# Minibinder variants against a bacterial SCP2 domain

The site on this bacterial SCP2 domain-containing protein posed a mixed chemical problem. Phenylalanines, leucines and isoleucines lay among glutamines and charged side chains, so a binder had to cover nonpolar surface without stranding the polar groups beside it. All structures and outcomes here came from computer prediction, and none was measured in a laboratory.

Target sequence: MSNEIRYLSLDWINALTAEVAASEHMRDVAEHHSIGVTQIVSDGPEGDVTYHLVVGDGEAAFGAGPADPEHVKMEQSWKTAVDVATGELNAQEAFINGHIRLFGDQQKLLDSQPVFGALDAVFASVRDRTVYE

Starting minibinder, 75 residues in three helices: QWKLLRNHPSMGALKYIAGILRALREGKTEEEIVEILRRLFKDDIKTEEDYEDFLEMAEAVVEKKREMMERLRNQ

This is the structural model for those sequences.
Amino acid sequence: MSNEIRYLSLDWINALTAEVAASEHMRDVAEHHSIGVTQIVSDGPEGDVTYHLVVGDGEAAFGAGPADPEHVKMEQSWKTAVDVATGELNAQEAFINGHIRLFGDQQKLLDSQPVFGALDAVFASVRDRTVYE
Amino acid sequence: QWKLLRNHPSMGALKYIAGILRALREGKTEEEIVEILRRLFKDDIKTEEDYEDFLEMAEAVVEKKREMMERLRNQ
Repeated sequence: MSNEIRYLSLDWINALTAEVAASEHMRDVAEHHSIGVTQIVSDGPEGDVTYHLVVGDGEAAFGAGPADPEHVKMEQSWKTAVDVATGELNAQEAFINGHIRLFGDQQKLLDSQPVFGALDAVFASVRDRTVYE
Repeated sequence: QWKLLRNHPSMGALKYIAGILRALREGKTEEEIVEILRRLFKDDIKTEEDYEDFLEMAEAVVEKKREMMERLRNQ
């Protein structure tokens, strides 16, 4: 498609917001799980980017800014985020080696694994039209 | 095309990060850690390259567990 969006731009966040709102799978996991996750990406070309996913009570919301409520916060540099997104770095290795850092309620994170499985499919829907830098 | 099989950008990667955290907290032996990880990643391993990546990741998790246990022993 001719519709490119820049990774982590406001347009990218808005595209994901729309896709999360449209996803029946996200709504379904939101019936069984409740969690707010903030992602911070630092040191990008336009500074720091913060966005969130909040699920609960059958609703899922993706958007700019920190989660409310926030149970888990995920932090990484722009370089790490782009390298993972483009396949230059495996996300699992980035986490093990400390390039992706997690803070907050680990048990709630573990209990919410299906939420992130559902979210991965939503991200895939935007991937082909996303550009980096 | 192939990037889709290996790219878990942003919060989508939390599926796997949570699984690694579970393996570290619940695995009592290196074999248990590897089995937890194998179960988690079974549907993501489609090529020989995926399997090699899995083995490298599993070794890194096991090594992380050894470091954690050594710190506890030295307290």

Each variant was made from the current lead, the best design up to that point, and compared with it. All substitutions were in the binder.

1. In N7G+M68I, the loop residue N7 had hydrogen-bonded through its backbone to target R127, while M68 in helix 3 had no lasting contact. Predicted binding after these substitutions improved greatly, and the variant became the current lead. I68 packed against target F95 and I96, whereas G7 only grazed the surface. The added nonpolar contact was a plausible cause, although neither substitution was tested alone.

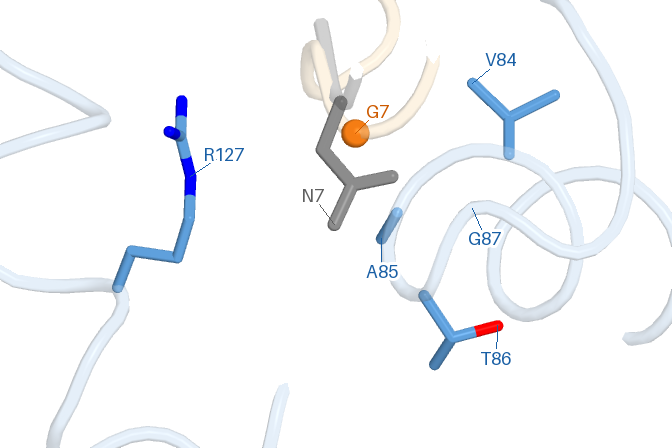
N7G near target V84, A85, G87 and R127, with the old side chain in gray, the new residue in orange and target residues in blue. Here and below, any dashes link polar atoms that lie close in one sampled model; only those that persist from model to model count as bonds in the text.

2. A18T+G19N+R71V altered helices 1 and 3. A18 had rested on target L109 and Q113, G19 had brushed Q113, and R71 had hydrogen-bonded to the target backbone at F95 and I96. Against the current lead, predicted binding was a tie, and the variant was set aside. T18 and N19 both bonded to target Q113, while V71 lost the backbone bonds, so gains and losses may have cancelled.

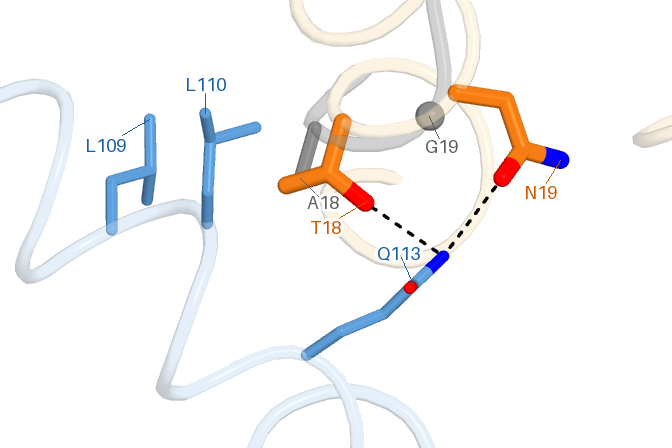
A18T and G19N with target L109, L110 and Q113.

3. Y16H replaced a helix 1 tyrosine that lay against target Q92. Modelled binding strength was far lower than for the current lead. H16 still touched Q92, but binder A18 lost target L109, and binder K64 lost target I96 and N97. The larger tyrosine ring may have helped seat the binder as a whole.

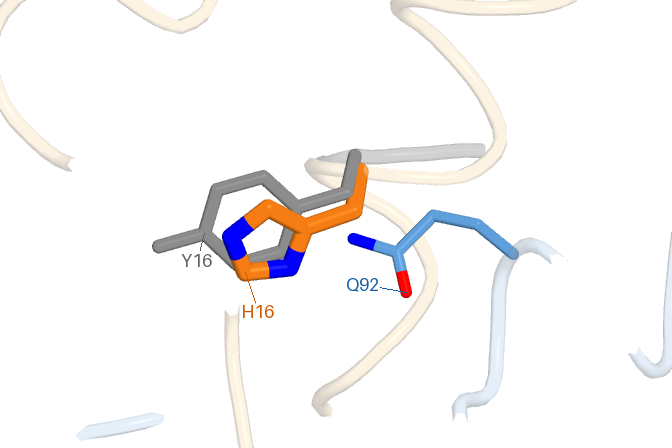
Y16H beside target Q92.

4. R25G removed a helix 1 side chain that hydrogen-bonded to target Q106 and Q107 and leaned on L110. The prediction read as a probable large loss in affinity. G25 made no stable contact, and binder L21 and R22 stopped packing against target L110. Arginine likely suited this spot by offering the glutamines a polar tip and the leucine an aliphatic stem; glycine may also have loosened the helix.

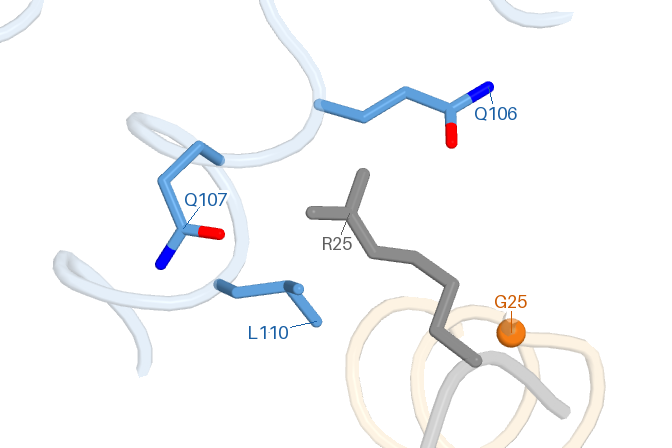
R25G with target Q106, Q107 and L110.

5. Before S10L+G12I+K64R, S10 in helix 1 had bonded to target Q39 and Q76, and G12 had skimmed target F116, L119, D120 and F123. K64 in helix 3 had touched target I96 and bonded to N97. With these substitutions, the predicted association seemed to hold, and the lead stayed. L10 exchanged its hydrogen bonds for packing on target M74, Q76, A81 and V84, I12 met target L119, D120 and F123, and R64 kept the N97 bond. New packing may have offset the lost polar contacts.

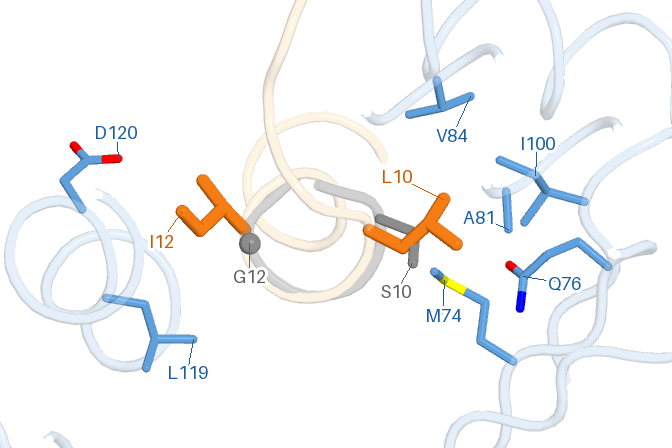
S10L and G12I with target M74, Q76, A81, V84, L119 and D120.

6. I68K+L72F changed two helix 3 residues, the first of which had covered target F95 and I96 and the second target L102. Computed binding afterwards was sharply reduced. Neither new side chain held a contact with the target. Lysine's charge probably suited this nonpolar patch poorly, though the bulkier phenylalanine could also have contributed.

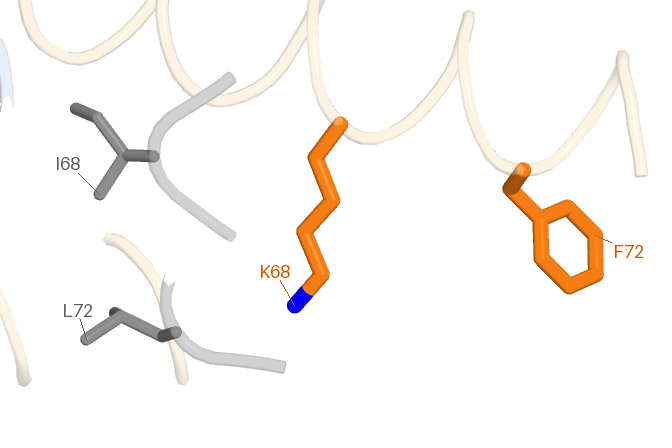
I68K and L72F, with the old binder laid onto the new pose and no target residue near enough to draw.

7. G12P replaced the glycine near the start of helix 1, which had only light contact with target F116, L119, D120 and F123. In predicted binding, the advantage went to the variant, and it became the current lead. P12 packed against L119, D120 and F123. Proline is often tolerated in a helix's first turn, and here it may have supplied compact nonpolar surface while restraining the backbone.

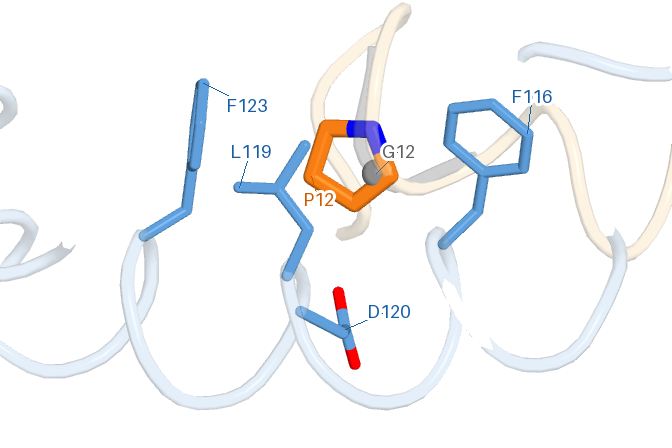
G12P with target F116, L119, D120 and F123.

8. P12I exchanged that proline, seated on target L119, D120 and F123, for a branched side chain. Predicted binding strength was lower than for the current lead. I12 reached the same three residues, but binder H8 lost its hydrogen bond and packing with target D120. This suggested that proline's shape or rigidity mattered beyond simply filling the space.

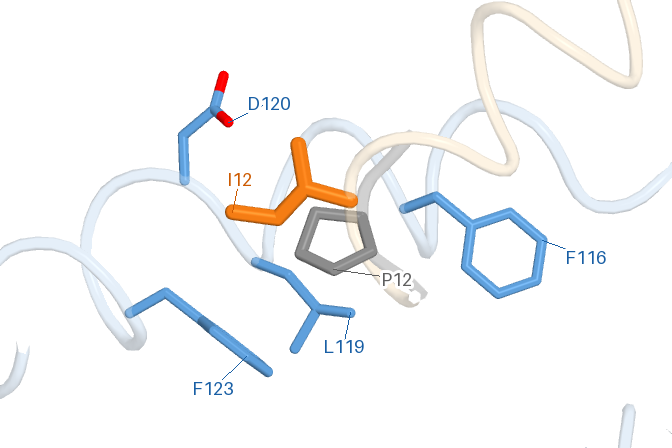
P12I with target F116, L119, D120 and F123.

9. In Q1H+K15S, the terminal Q1 had scarcely reached target E93. K15 in helix 1 had lain on target F116 and G117, with a salt bridge to D120 and a backbone bond to Q113. The prediction pointed to no real difference in affinity, and the lead stayed. H1 hydrogen-bonded to E93, while S15 kept the Q113 and F116 contacts. The salt bridge was either dispensable or compensated for.

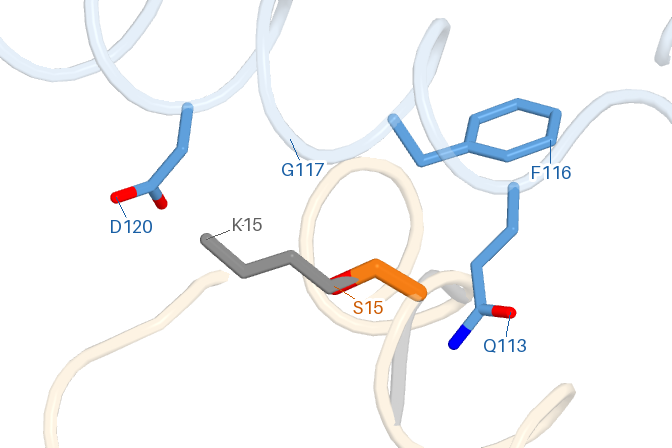
K15S with target Q113, F116, G117 and D120.

10. Q1K+R22T+R25Y changed the terminal glutamine near target E93 and two helix 1 arginines that rested on target L110. R22 had also bonded to target Q113 and the L110 backbone, and R25 to target Q106 and Q107. With these substitutions, the modelled association seemed to deteriorate severely. K1 formed a salt bridge with E93, but T22 and Y25 hardly touched the target. Loss of the arginine contacts was the likely cause, consistent with R25G, though R22's share could not be separated.

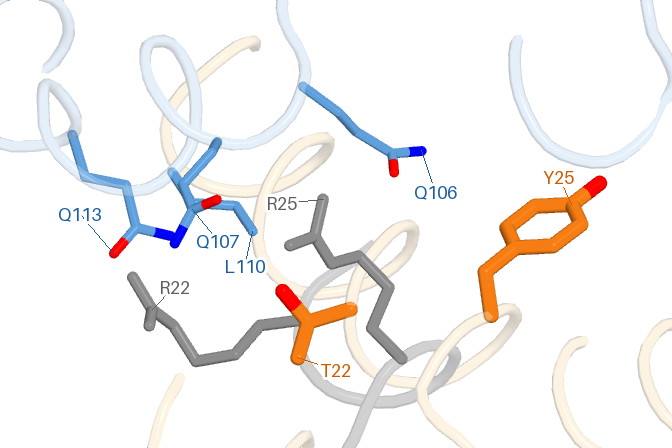
R22T and R25Y with target Q106, Q107, L110 and Q113.

11. L4E+L5F altered the opening loop, where the L4 backbone had bonded to target N90 and L5 had touched target Q92. Binding after the change was predicted to fall. F5 kept the Q92 contact, but E4 had no steady partner, and binder W2 moved from target E93 and I96 to R127. The loop may have settled less favorably, through either substitution or both.

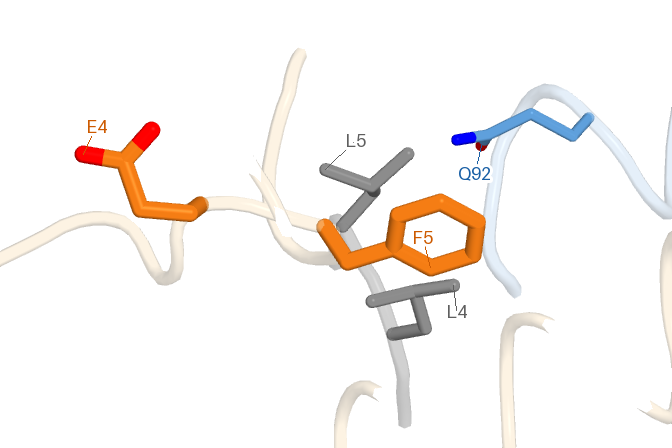
L4E and L5F with target Q92.

12. R6M replaced a loop arginine that touched target G87 and N90 and bonded to the G87 backbone. Compared with the current lead, computed binding came out even, so R6 was retained. M6 lay against target G87, L89 and N90, and its long nonpolar chain apparently served about as well without the hydrogen bond.

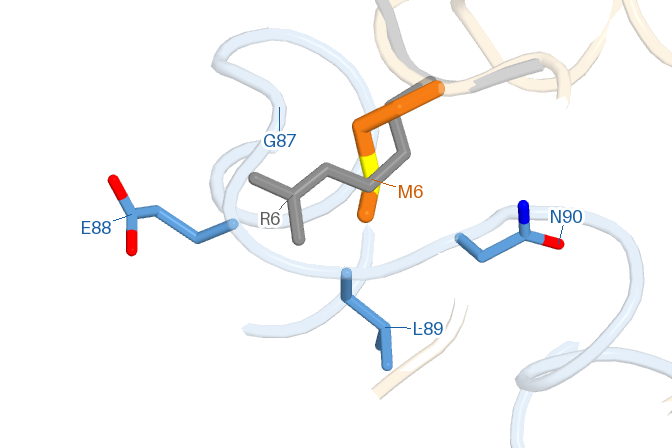
R6M with target G87, E88, L89 and N90.

13. K28E reversed the charge of a loop residue with no persistent target contact. Expected binding strength was far below that of the current lead. E28 had no partner either, while binder V61 and K64 lost their packing on target I96. An indirect effect on charge balance or helix placement was possible, but the contacts at position 28 did not explain the result.

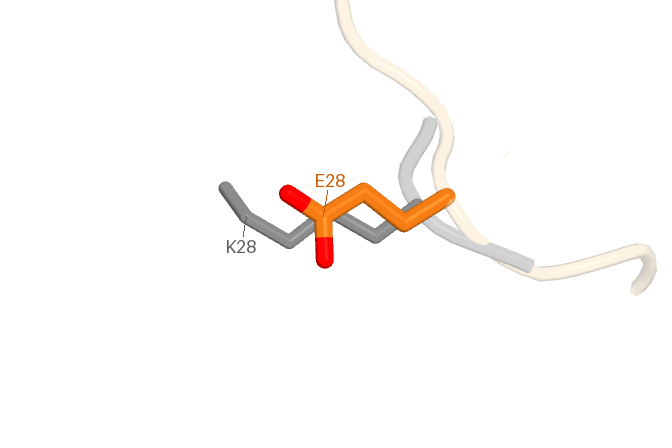
K28E, with no target residue near enough to draw.

14. In S10F+K64S+R71L, S10 had bonded to target Q76, K64 had engaged target I96 and N97, and R71 had bonded to the target backbone at F95 and I96. The prediction indicated a probable large loss in affinity. F10 pressed against target Q39 and M74, S64 only brushed I96, and L71 lost steady contact. Earlier variants had replaced S10 or R71 and tied, so the ring's bulk or the weakening of two helix 3 contacts at once may have been responsible.

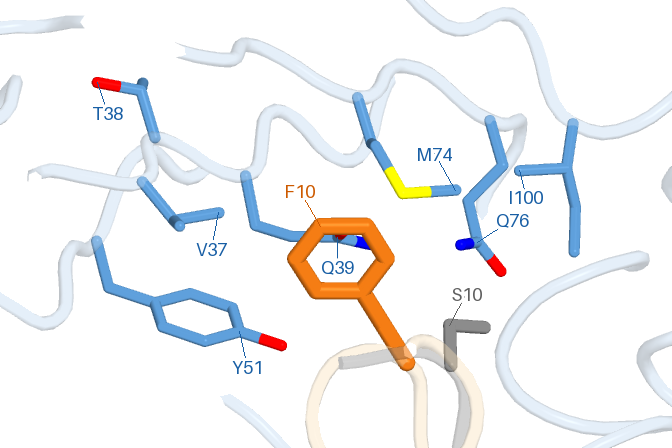
S10F with target V37, Q39, Y51, M74 and Q76.

15. Before H8I+L21V+L40E, the loop residue H8 had bonded to target D120, L21 in helix 1 had touched target Q106 and L110, and L40 in helix 2 had no regular contact. With these substitutions, the predicted association seemed to improve, and the variant became the current lead. V21 sat against target F95 and L110, E40 hydrogen-bonded to target Q113, and I8 made only glancing contacts. A better nonpolar fit or the new bond could have helped, but neither was isolated.

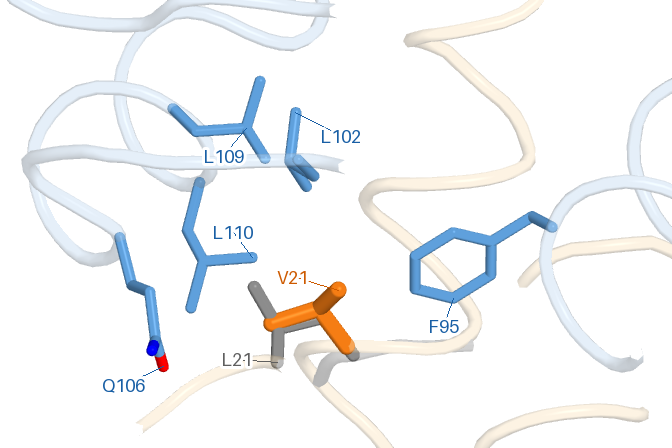
L21V with target F95, L102, Q106, L109 and L110.

16. In P9S+S10P+E52R, P9 had rested on target F123 just ahead of helix 1, S10 had bonded to target Q39 and Q76, and E52 in helix 3 had no stable contact. Predicted binding afterwards was essentially unchanged, and the lead stayed. S9 still touched F123, P10 packed against target Q76 and V84, and R52 found no partner. As with S10L, packing may have stood in for the serine's hydrogen bonds.

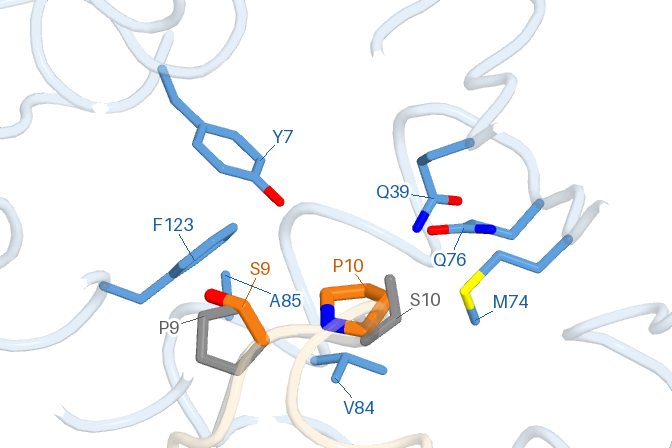
P9S and S10P with target Q39, Q76, V84 and F123.

The best design overall was variant 15, which carried N7G+H8I+G12P+L21V+L40E+M68I. It was predicted to bind far better than the start, and its interface was modelled with confidence.

Final sequence: QWKLLRGIPSMPALKYIAGIVRALREGKTEEEIVEILRREFKDDIKTEEDYEDFLEMAEAVVEKKREIMERLRNQ

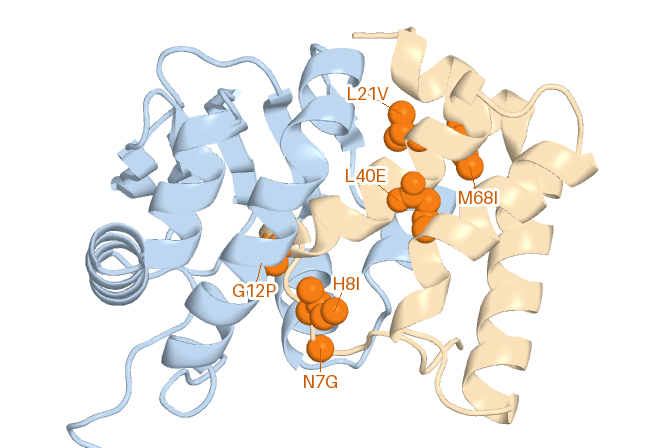
The final complex, with the target in pale blue, the binder in pale orange and side chains that differ from the start as orange spheres.

The predictions favored a nonpolar face on binder helix 1, with M11, L14, I17, I20 and V21 covering target residues including F95, I96, L110, F116 and L119. Single substitutions gave the clearest support for proline at 12 over glycine or isoleucine, tyrosine at 16 over histidine, and arginine at 25, reaching target Q106 and Q107, over glycine. Combined substitutions suggested keeping aliphatic side chains at 68 and 72 against target F95, I96 and L102, and hydrogen-bonding ones at 22 and 40 for target Q113.

Binder positions 6 and 15 appeared more tolerant, as did 10 with leucine or proline. The predictions argued against replacing R22 and R25 together, putting a charge at 68 alongside an aromatic ring at 72, shortening both K64 and R71 alongside a bulky ring at 10, and disturbing the opening loop with L4E+L5F. They also favored lysine over glutamate at 28, even though neither made steady contact with the target.